Interviewer: The target is a DUF4276 domain-containing protein from Halobacteria: MSHALFLVEGPDDDRFVKDVLEPEMDEHAEVFKYSEKPNDVVDQTIALFAGEHDSHYYVTDLDRGTDERGDCSNCDQRERHERRRYDIKSPFSILVAVDAVEGWYLAGVPDEMANEMAVYPPSDTTYVGKDEFVEVFCESDYESQEQLKIDITQKYEYDYDLARQRNDSFAYVADAVGL

The starting binder is an antibody Fv, numbered sequentially along each chain: VH: EVQLQESGPSLVKPSQTLSLTCSVTGDLSILGDWSWIRKFPGNKLEYMGYIFPVDYTNYHPSLKSRISITRDTSKNQYYLQLNSVTTEDTATYYCARDELAYWGQGTSVTVSS VL: DIVLTQSPATLSVTPGDSVSLSCRASQSLGFGLHWYQQKSHESPRLLIKYGAELESGIPSRFSGSGSGTDFTLSINSVETEDFGMYFCQQSYSTIVTFGGGTKLEIK

Co-folded model of the target and the binder:
Amino acid sequence: MSHALFLVEGPDDDRFVKDVLEPEMDEHAEVFKYSEKPNDVVDQTIALFAGEHDSHYYVTDLDRGTDERGDCSNCDQRERHERRRYDIKSPFSILVAVDAVEGWYLAGVPDEMANEMAVYPPSDTTYVGKDEFVEVFCESDYESQEQLKIDITQKYEYDYDLARQRNDSFAYVADAVGL
Amino acid sequence: EVQLQESGPSLVKPSQTLSLTCSVTGDLSILGDWSWIRKFPGNKLEYMGYIFPVDYTNYHPSLKSRISITRDTSKNQYYLQLNSVTTEDTATYYCARDELAYWGQGTSVTVSS
Amino acid sequence: DIVLTQSPATLSVTPGDSVSLSCRASQSLGFGLHWYQQKSHESPRLLIKYGAELESGIPSRFSGSGSGTDFTLSINSVETEDFGMYFCQQSYSTIVTFGGGTKLEIK
């Protein structure tokens, strides 16, 4: 079986890759969480493992209007920013979640599932960042955002076709990783 | 399935160096961290430190001056060296992998004259 | 260092009871708290990560809740195999720490 390397920001991305992407891929996903490591360790790890897998992906959020991550308003700007941040080169493809991975979580929640969970995502999740996800969570009976994310990916059946319709960045990533 | 096994001496004299080996089978990932943890008499757990790819290490501040964690990836082995031991280093030592998801069986070490 | 205080120190129950174990942190951890079980003569076993995520292969009678400074591990209908030590562990700080443990024992 082929192997794909995913560099992801943190646990929410790791869960999404392992629970949503990997089961529908022809490749086994191996995940490295970069936000929990010093920048120079991340740079060196990227350089060391470049070309050691069949596919290489770096996943990041667009995160519009967030000063701490640079002022990026589109995927091309975010890609250039992240490549510069960690000196990311070939063979890594940059995959940008719009507006964040939280939008991907909600994108695959069809009406029947939403009713069972009492969680009602918007029909266009490209505007869902961390704050917008909090709003959806706060109107639910869930005790934590993590439990809501866990249930979306592990307890219920994620709807890939709906997710492609609701979030163009998910549609792009789904094609890129061979869903 | 991942299996970790600690090995080394069960008795070490004060002021000597404690050297332990963690041998790993069934693990194909090279991206994970490798940690050493110890459990003192009385069930107190202490995280000692880890080694990460590119030989990056991070040690508990209280051990920093006398601990060394190293690896030999060709043997799939990870090593703990703790210098200048005292009786307060008597503990069960564990190795662990992937942010403490997988633990070895532990090896009991007594530091005594 | 982040101090994790587990309570109670010992919890005596009959199989079939449902129980909750507490872990309180000296500062907010967000969701960076994890739960382990250690039975006699065994290694620690990861049960719950990031406050609430059940580790693969762990029975669904285990659950985690809480965030910030107050975290709870719940066992719905304790089984005889569940008796042993339970530890919380935080990964919020680069200096990882553990709680002092709760002993779950048969009444």

Where do they meet?

Designer: The heavy chain covers a largely hydrophobic patch around target Phe32, Val41 and Phe49, while the light chain reaches target Pro11, Arg15 and the helix bearing Glu146. All structures and binding outcomes here are computed, not measured. Each design is compared with the reference, the best one so far.

Interviewer: Heavy-chain Val54 rests against target Gln44 and Leu48, and heavy-chain Glu99 forms a salt bridge with target Lys33. How would Val54Thr/Glu99Phe fare?

Designer: Likely far worse than the reference, with no reliable pose. Phenylalanine cannot pair with lysine's charge, a plausible cause, though the changes are not separated.

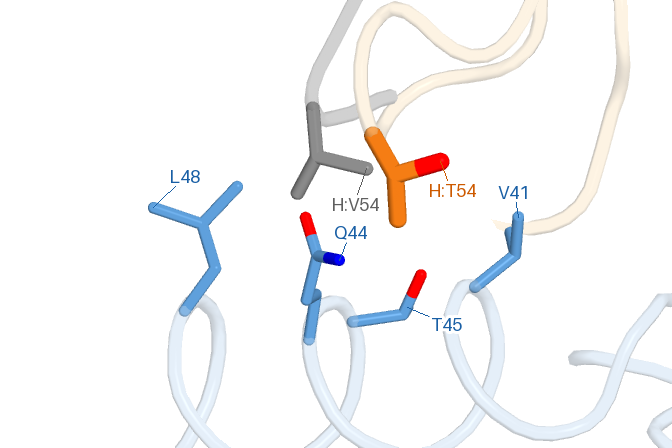
Heavy-chain Val54Thr, overlaid on the starting pose near target Gln44 and Leu48, with the old side chain gray, the new one orange and target residues blue. Only one of the repeated predictions is pictured each time, with dashes for its possible hydrogen bonds; the description keeps to bonds found in a majority of the models.

Interviewer: Heavy-chain Phe52 lies against target Phe32, Lys37 and Val41. Light-chain Tyr50 touches target Pro11 and hydrogen-bonds to Lys33. How does Phe52Lys/Tyr50Gln affect recognition?

Designer: Predicted recognition suffers badly, and the placement is uncertain. Two aromatic rings disappear, and the new lysine would probably face both hydrophobic surface and the like charge of target Lys37.

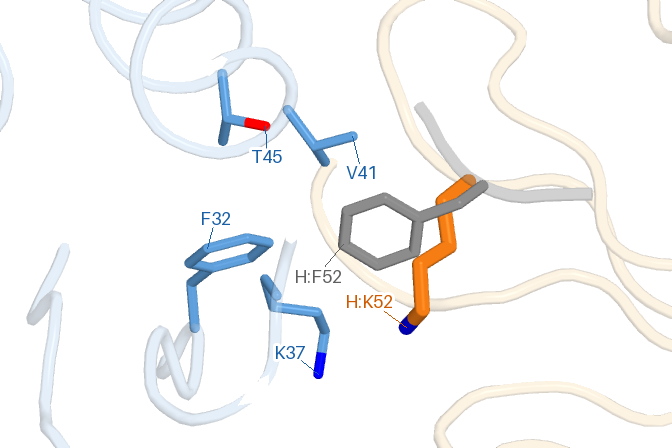
Heavy-chain Phe52Lys with target Phe32, Lys37 and Val41.

Interviewer: Heavy-chain Ser29 hydrogen-bonds to target Glu30, heavy-chain Pro53 meets target Phe49, and light-chain Ala52 grazes target Gln147 and Ile150. Is Ser29Arg/Pro53Trp/Ala52Leu an improvement?

Designer: No, a large predicted regression, without a dependable pose. All three side chains grow, so crowding is possible, perhaps most from tryptophan.

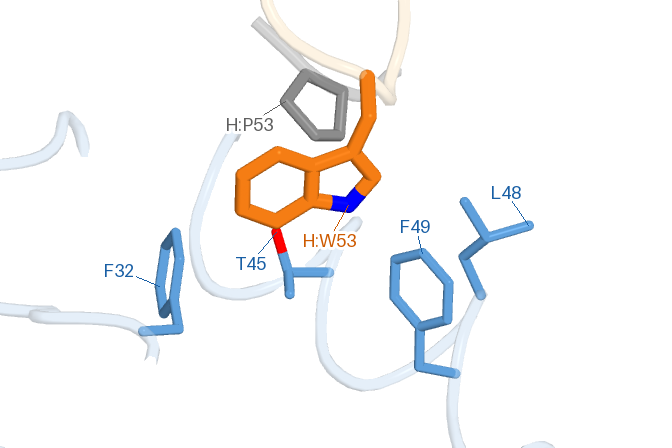
Heavy-chain Pro53Trp with target Thr45, Leu48 and Phe49.

Interviewer: Heavy-chain Ile30 touches target Phe49, and heavy-chain Leu31 touches target Leu5, Glu30 and Phe49. Say we make Ile30Leu/Leu31Gly/Glu99Met, all in that chain. Gain, loss or no real change?

Designer: A heavy predicted loss, with no convincing complex. Glycine removes a hydrophobic side chain and methionine forfeits the bridge to target Lys33. Either could be responsible.

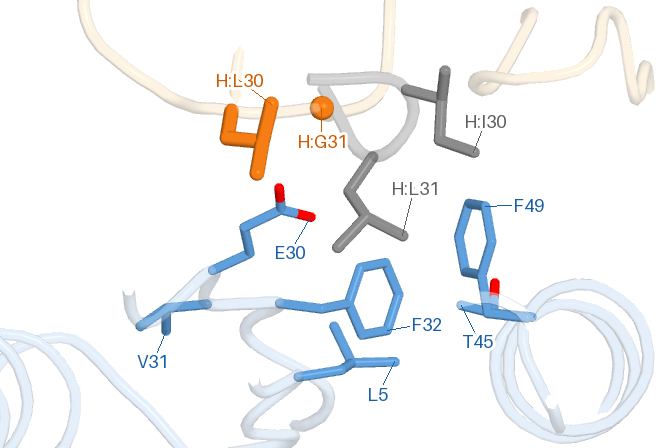
Heavy-chain Ile30Leu/Leu31Gly with target Leu5, Glu30, Phe32 and Phe49.

Interviewer: Light-chain Phe31 leans on target Glu146, while light-chain Leu54 has no steady contact. Does Phe31Gln/Leu54Lys bind more tightly or more loosely?

Designer: More tightly, by prediction, and it becomes the reference. Gln31 still meets target Glu146, and Lys54 makes no lasting contact, so the contacts do not explain the gain.

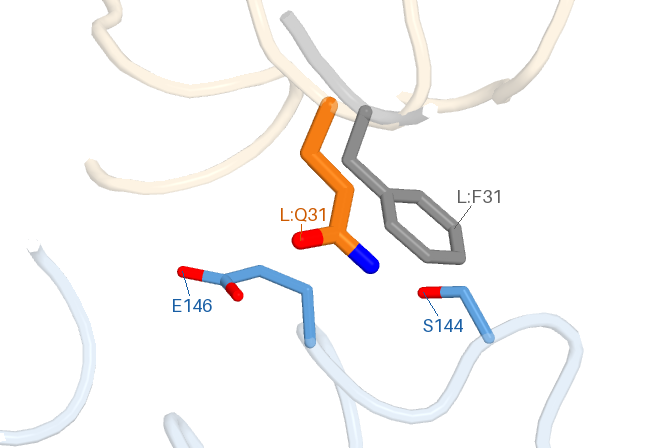
Light-chain Phe31Gln with target Ser144 and Glu146.

Interviewer: Light-chain Glu53 salt-bridges target Arg15, hydrogen-bonds to Gln154 and touches Ile150, though it lies near the like-charged Asp19. Is Glu53Thr beneficial?

Designer: No, it is predicted to be strongly detrimental, and this change alone leaves the pose unresolved. Threonine is short and neutral, so the bridge and hydrogen bond probably outweigh any relief from repulsion.

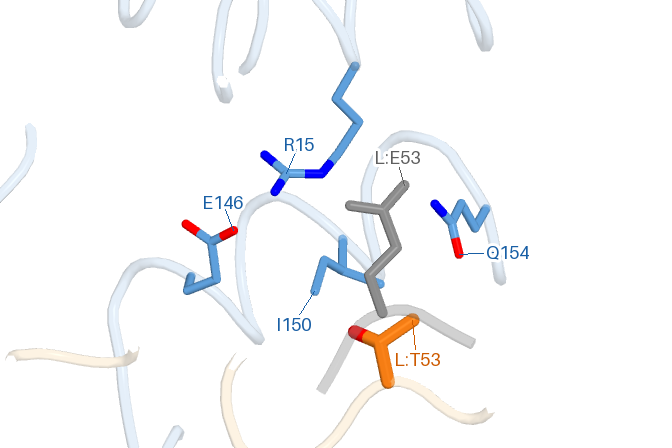
Light-chain Glu53Thr with target Arg15, Ile150 and Gln154.

Interviewer: Heavy-chain Tyr56 sits against target Pro38 and Val41. How would Tyr56Phe fare?

Designer: Likely on par with the reference, which stays. Phenylalanine keeps both contacts, suggesting the hydroxyl adds little.

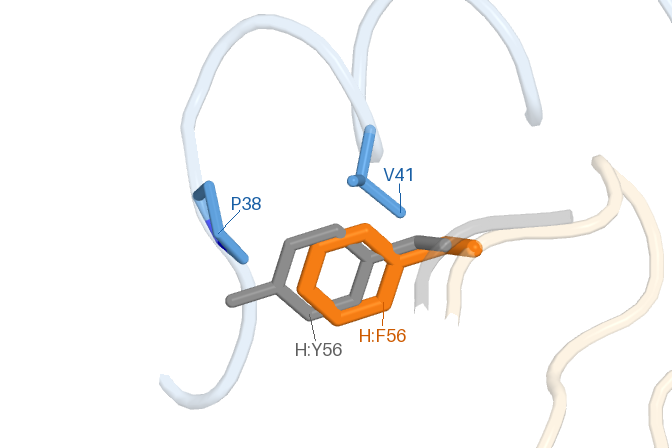
Heavy-chain Tyr56Phe with target Pro38 and Val41.

Interviewer: Heavy-chain Ser29 still hydrogen-bonds to target Glu30, and heavy-chain Leu31 now nestles among target Leu5, Phe32 and Phe49. What does Ser29Thr/Leu31Asn do to recognition?

Designer: It suffers sharply in the prediction, with no trustworthy pose. Threonine retains a hydroxyl, so I suspect asparagine, whose polar amide suits that oily patch poorly.

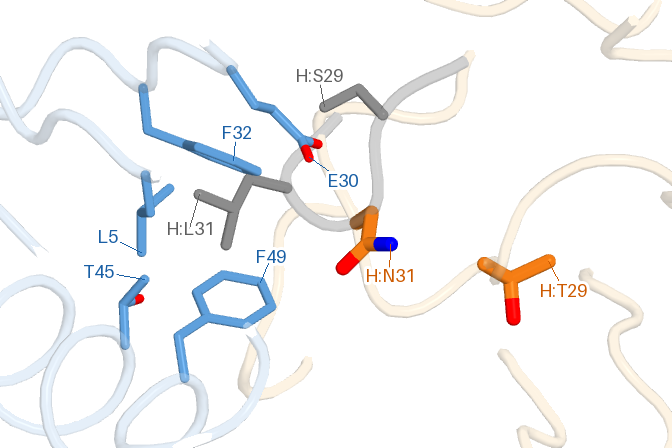
Heavy-chain Ser29Thr/Leu31Asn with target Leu5, Glu30, Phe32 and Phe49.

Interviewer: Heavy-chain Ile30 contacts target Phe49 and His53. Is heavy-chain Ile30Leu/Tyr56Ile with light-chain Tyr50Leu an improvement, given those tyrosines' contacts with target Pro38, Val41, Pro11 and Lys33?

Designer: No, a steep predicted regression, and the binder has no clear placement. Ile30Leu is conservative. Losing two rings that lie against prolines, plus the hydrogen bond to target Lys33, seems the likelier cause.

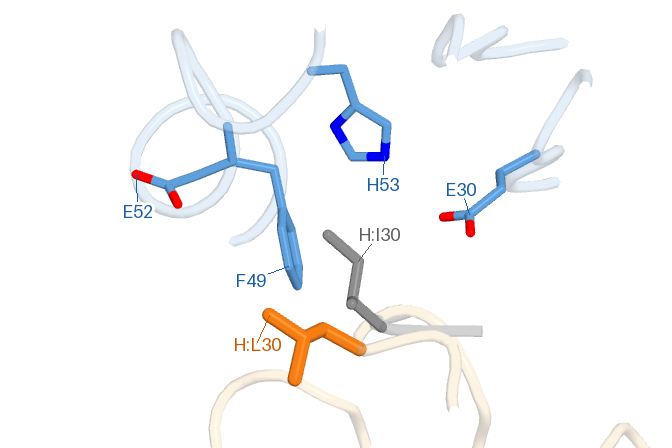
Heavy-chain Ile30Leu with target Glu30, Phe49 and His53.

Interviewer: Heavy-chain Leu31 and Pro53 both touch target Phe49. Say we make Leu31Val/Pro53Val. Gain or loss?

Designer: A predicted gain, and the new reference. Val31 meets target Glu30, Phe32 and Phe49, and its backbone hydrogen-bonds to Glu30. Val53 touches target Thr45 as well as Phe49. These compact hydrophobic residues may seat the loops better, although contact with target Leu5 lapses, as does light-chain Glu53's hydrogen bond to target Gln154.

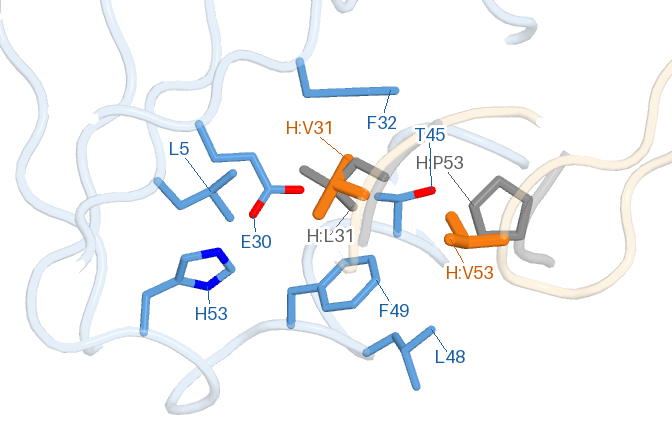
Heavy-chain Leu31Val/Pro53Val with target Glu30, Phe32, Thr45 and Phe49.

Interviewer: Now take that heavy-chain Val31, and light-chain Tyr50 beside target Pro11 and Lys33. Does Val31Tyr/Tyr50Val bind more tightly or more loosely?

Designer: Much more loosely, by prediction, with no settled pose. Tyrosine may be too bulky at heavy-chain 31, and valine can replace neither the ring nor the hydrogen bond at light-chain 50.

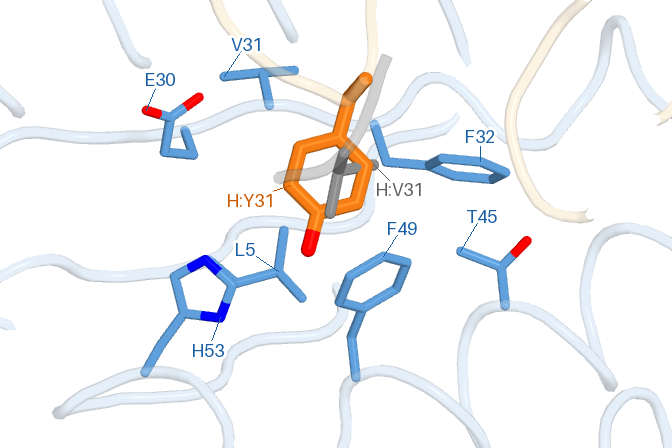
Heavy-chain Val31Tyr with target Leu5, Glu30, Phe32 and Phe49.

Interviewer: Heavy-chain Val31 touches target Glu30, Phe32 and Phe49. Is Val31Ile alone beneficial?

Designer: Yes, it is predicted to be, and it becomes the reference. Isoleucine keeps those contacts and the backbone hydrogen bond while reaching target Leu5, so the extra carbon probably fills spare room. Elsewhere, heavy-chain Tyr56 meets target Lys37, and light-chain Gln31 and Glu53 hydrogen-bond to target Arg15 and Gln154 respectively.

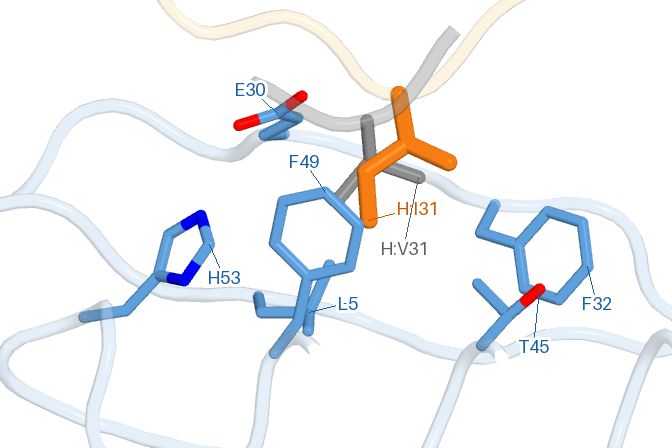
Heavy-chain Val31Ile with target Leu5, Glu30, Phe32 and Phe49.

Interviewer: Heavy-chain Ser29 now only brushes target Glu30, and heavy-chain Val54 rests on target Gln44. How would Ser29Lys/Val54Thr fare?

Designer: Likely better than the reference, which it replaces. Lys29 lies against target Glu30, where its charge may help, though no salt bridge appears. Thr54 meets target Gln44 and Thr45, suitably polar neighbours. Light-chain Gln31 loses its hydrogen bond to target Arg15. Threonine's acceptability here points to Glu99Phe as the earlier problem.

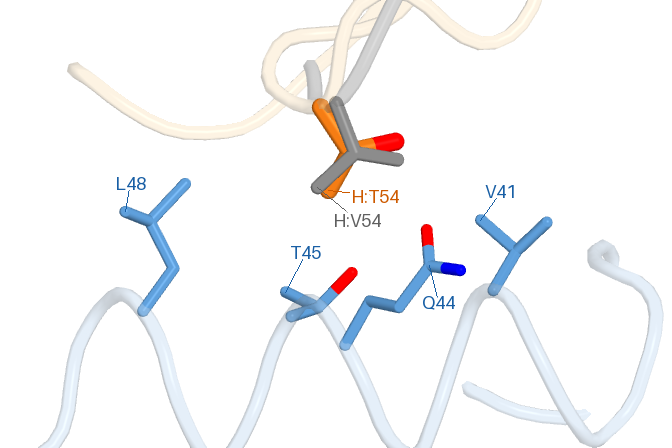
Heavy-chain Val54Thr with target Gln44, Thr45 and Leu48.

Interviewer: Heavy-chain Ile30 touches target Phe49 and His53, and its backbone hydrogen-bonds to target Glu30. Light-chain Gln31 meets target Glu146, while light-chain Gly32 has no steady partner. How does Ile30Leu/Gln31Phe/Gly32Tyr affect recognition?

Designer: Predicted recognition improves, and these changes are kept. Leu30 preserves isoleucine's contacts, so it probably did not cause the earlier losses. The restored Phe31 touches target Glu146 and Pro11, and Tyr32 also reaches Pro11. Aromatic rings pack well against proline, which may explain the gain, though no change is isolated.

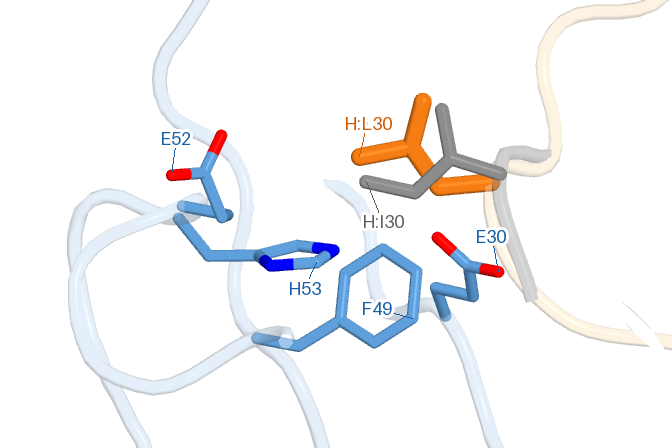
Heavy-chain Ile30Leu with target Glu30, Phe49 and His53.

Interviewer: Which design is best overall?

Designer: That one, predicted to bind far better than the start, with a confident interface. It carries heavy-chain Ser29Lys/Ile30Leu/Leu31Ile/Pro53Val/Val54Thr and light-chain Gly32Tyr/Leu54Lys: VH: EVQLQESGPSLVKPSQTLSLTCSVTGDLKLIGDWSWIRKFPGNKLEYMGYIFVTDYTNYHPSLKSRISITRDTSKNQYYLQLNSVTTEDTATYYCARDELAYWGQGTSVTVSS VL: DIVLTQSPATLSVTPGDSVSLSCRASQSLGFYLHWYQQKSHESPRLLIKYGAEKESGIPSRFSGSGSGTDFTLSINSVETEDFGMYFCQQSYSTIVTFGGGTKLEIK

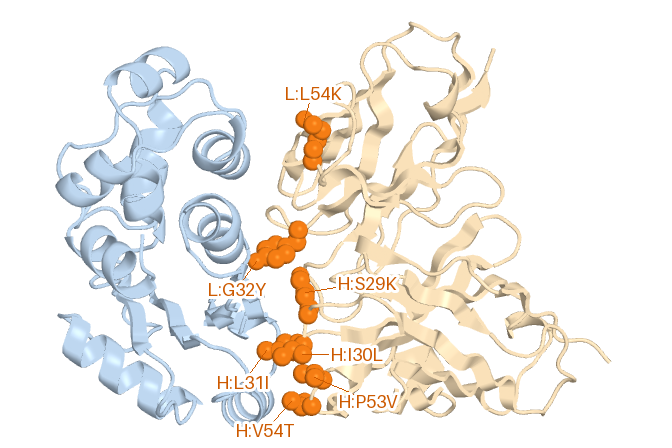
The final complex, with the target pale blue, the binder pale orange and side chains differing from the start as orange spheres.

Interviewer: What does this target want from a binder?

Designer: The predictions favor medium-sized aliphatic residues at heavy-chain 30, 31 and 53 around target Phe49, with isoleucine beating valine at 31. They favor rings at heavy-chain 52 and 56 near target Val41, and at light-chain 31, 32 and 50 around target Pro11. Lysine at heavy-chain 29 and threonine at heavy-chain 54 suit the polar rim.

They also favor keeping the salt bridges from light-chain Glu53 to target Arg15 and from heavy-chain Glu99 and Asp33 to target Lys33 and Lys37 respectively. The clearest thing to avoid is trading light-chain Glu53 for a short, neutral residue. Combined changes also warn against glycine, asparagine or tyrosine at heavy-chain 31, lysine at heavy-chain 52, tryptophan at heavy-chain 53, and replacing heavy-chain Glu99 or light-chain Tyr50.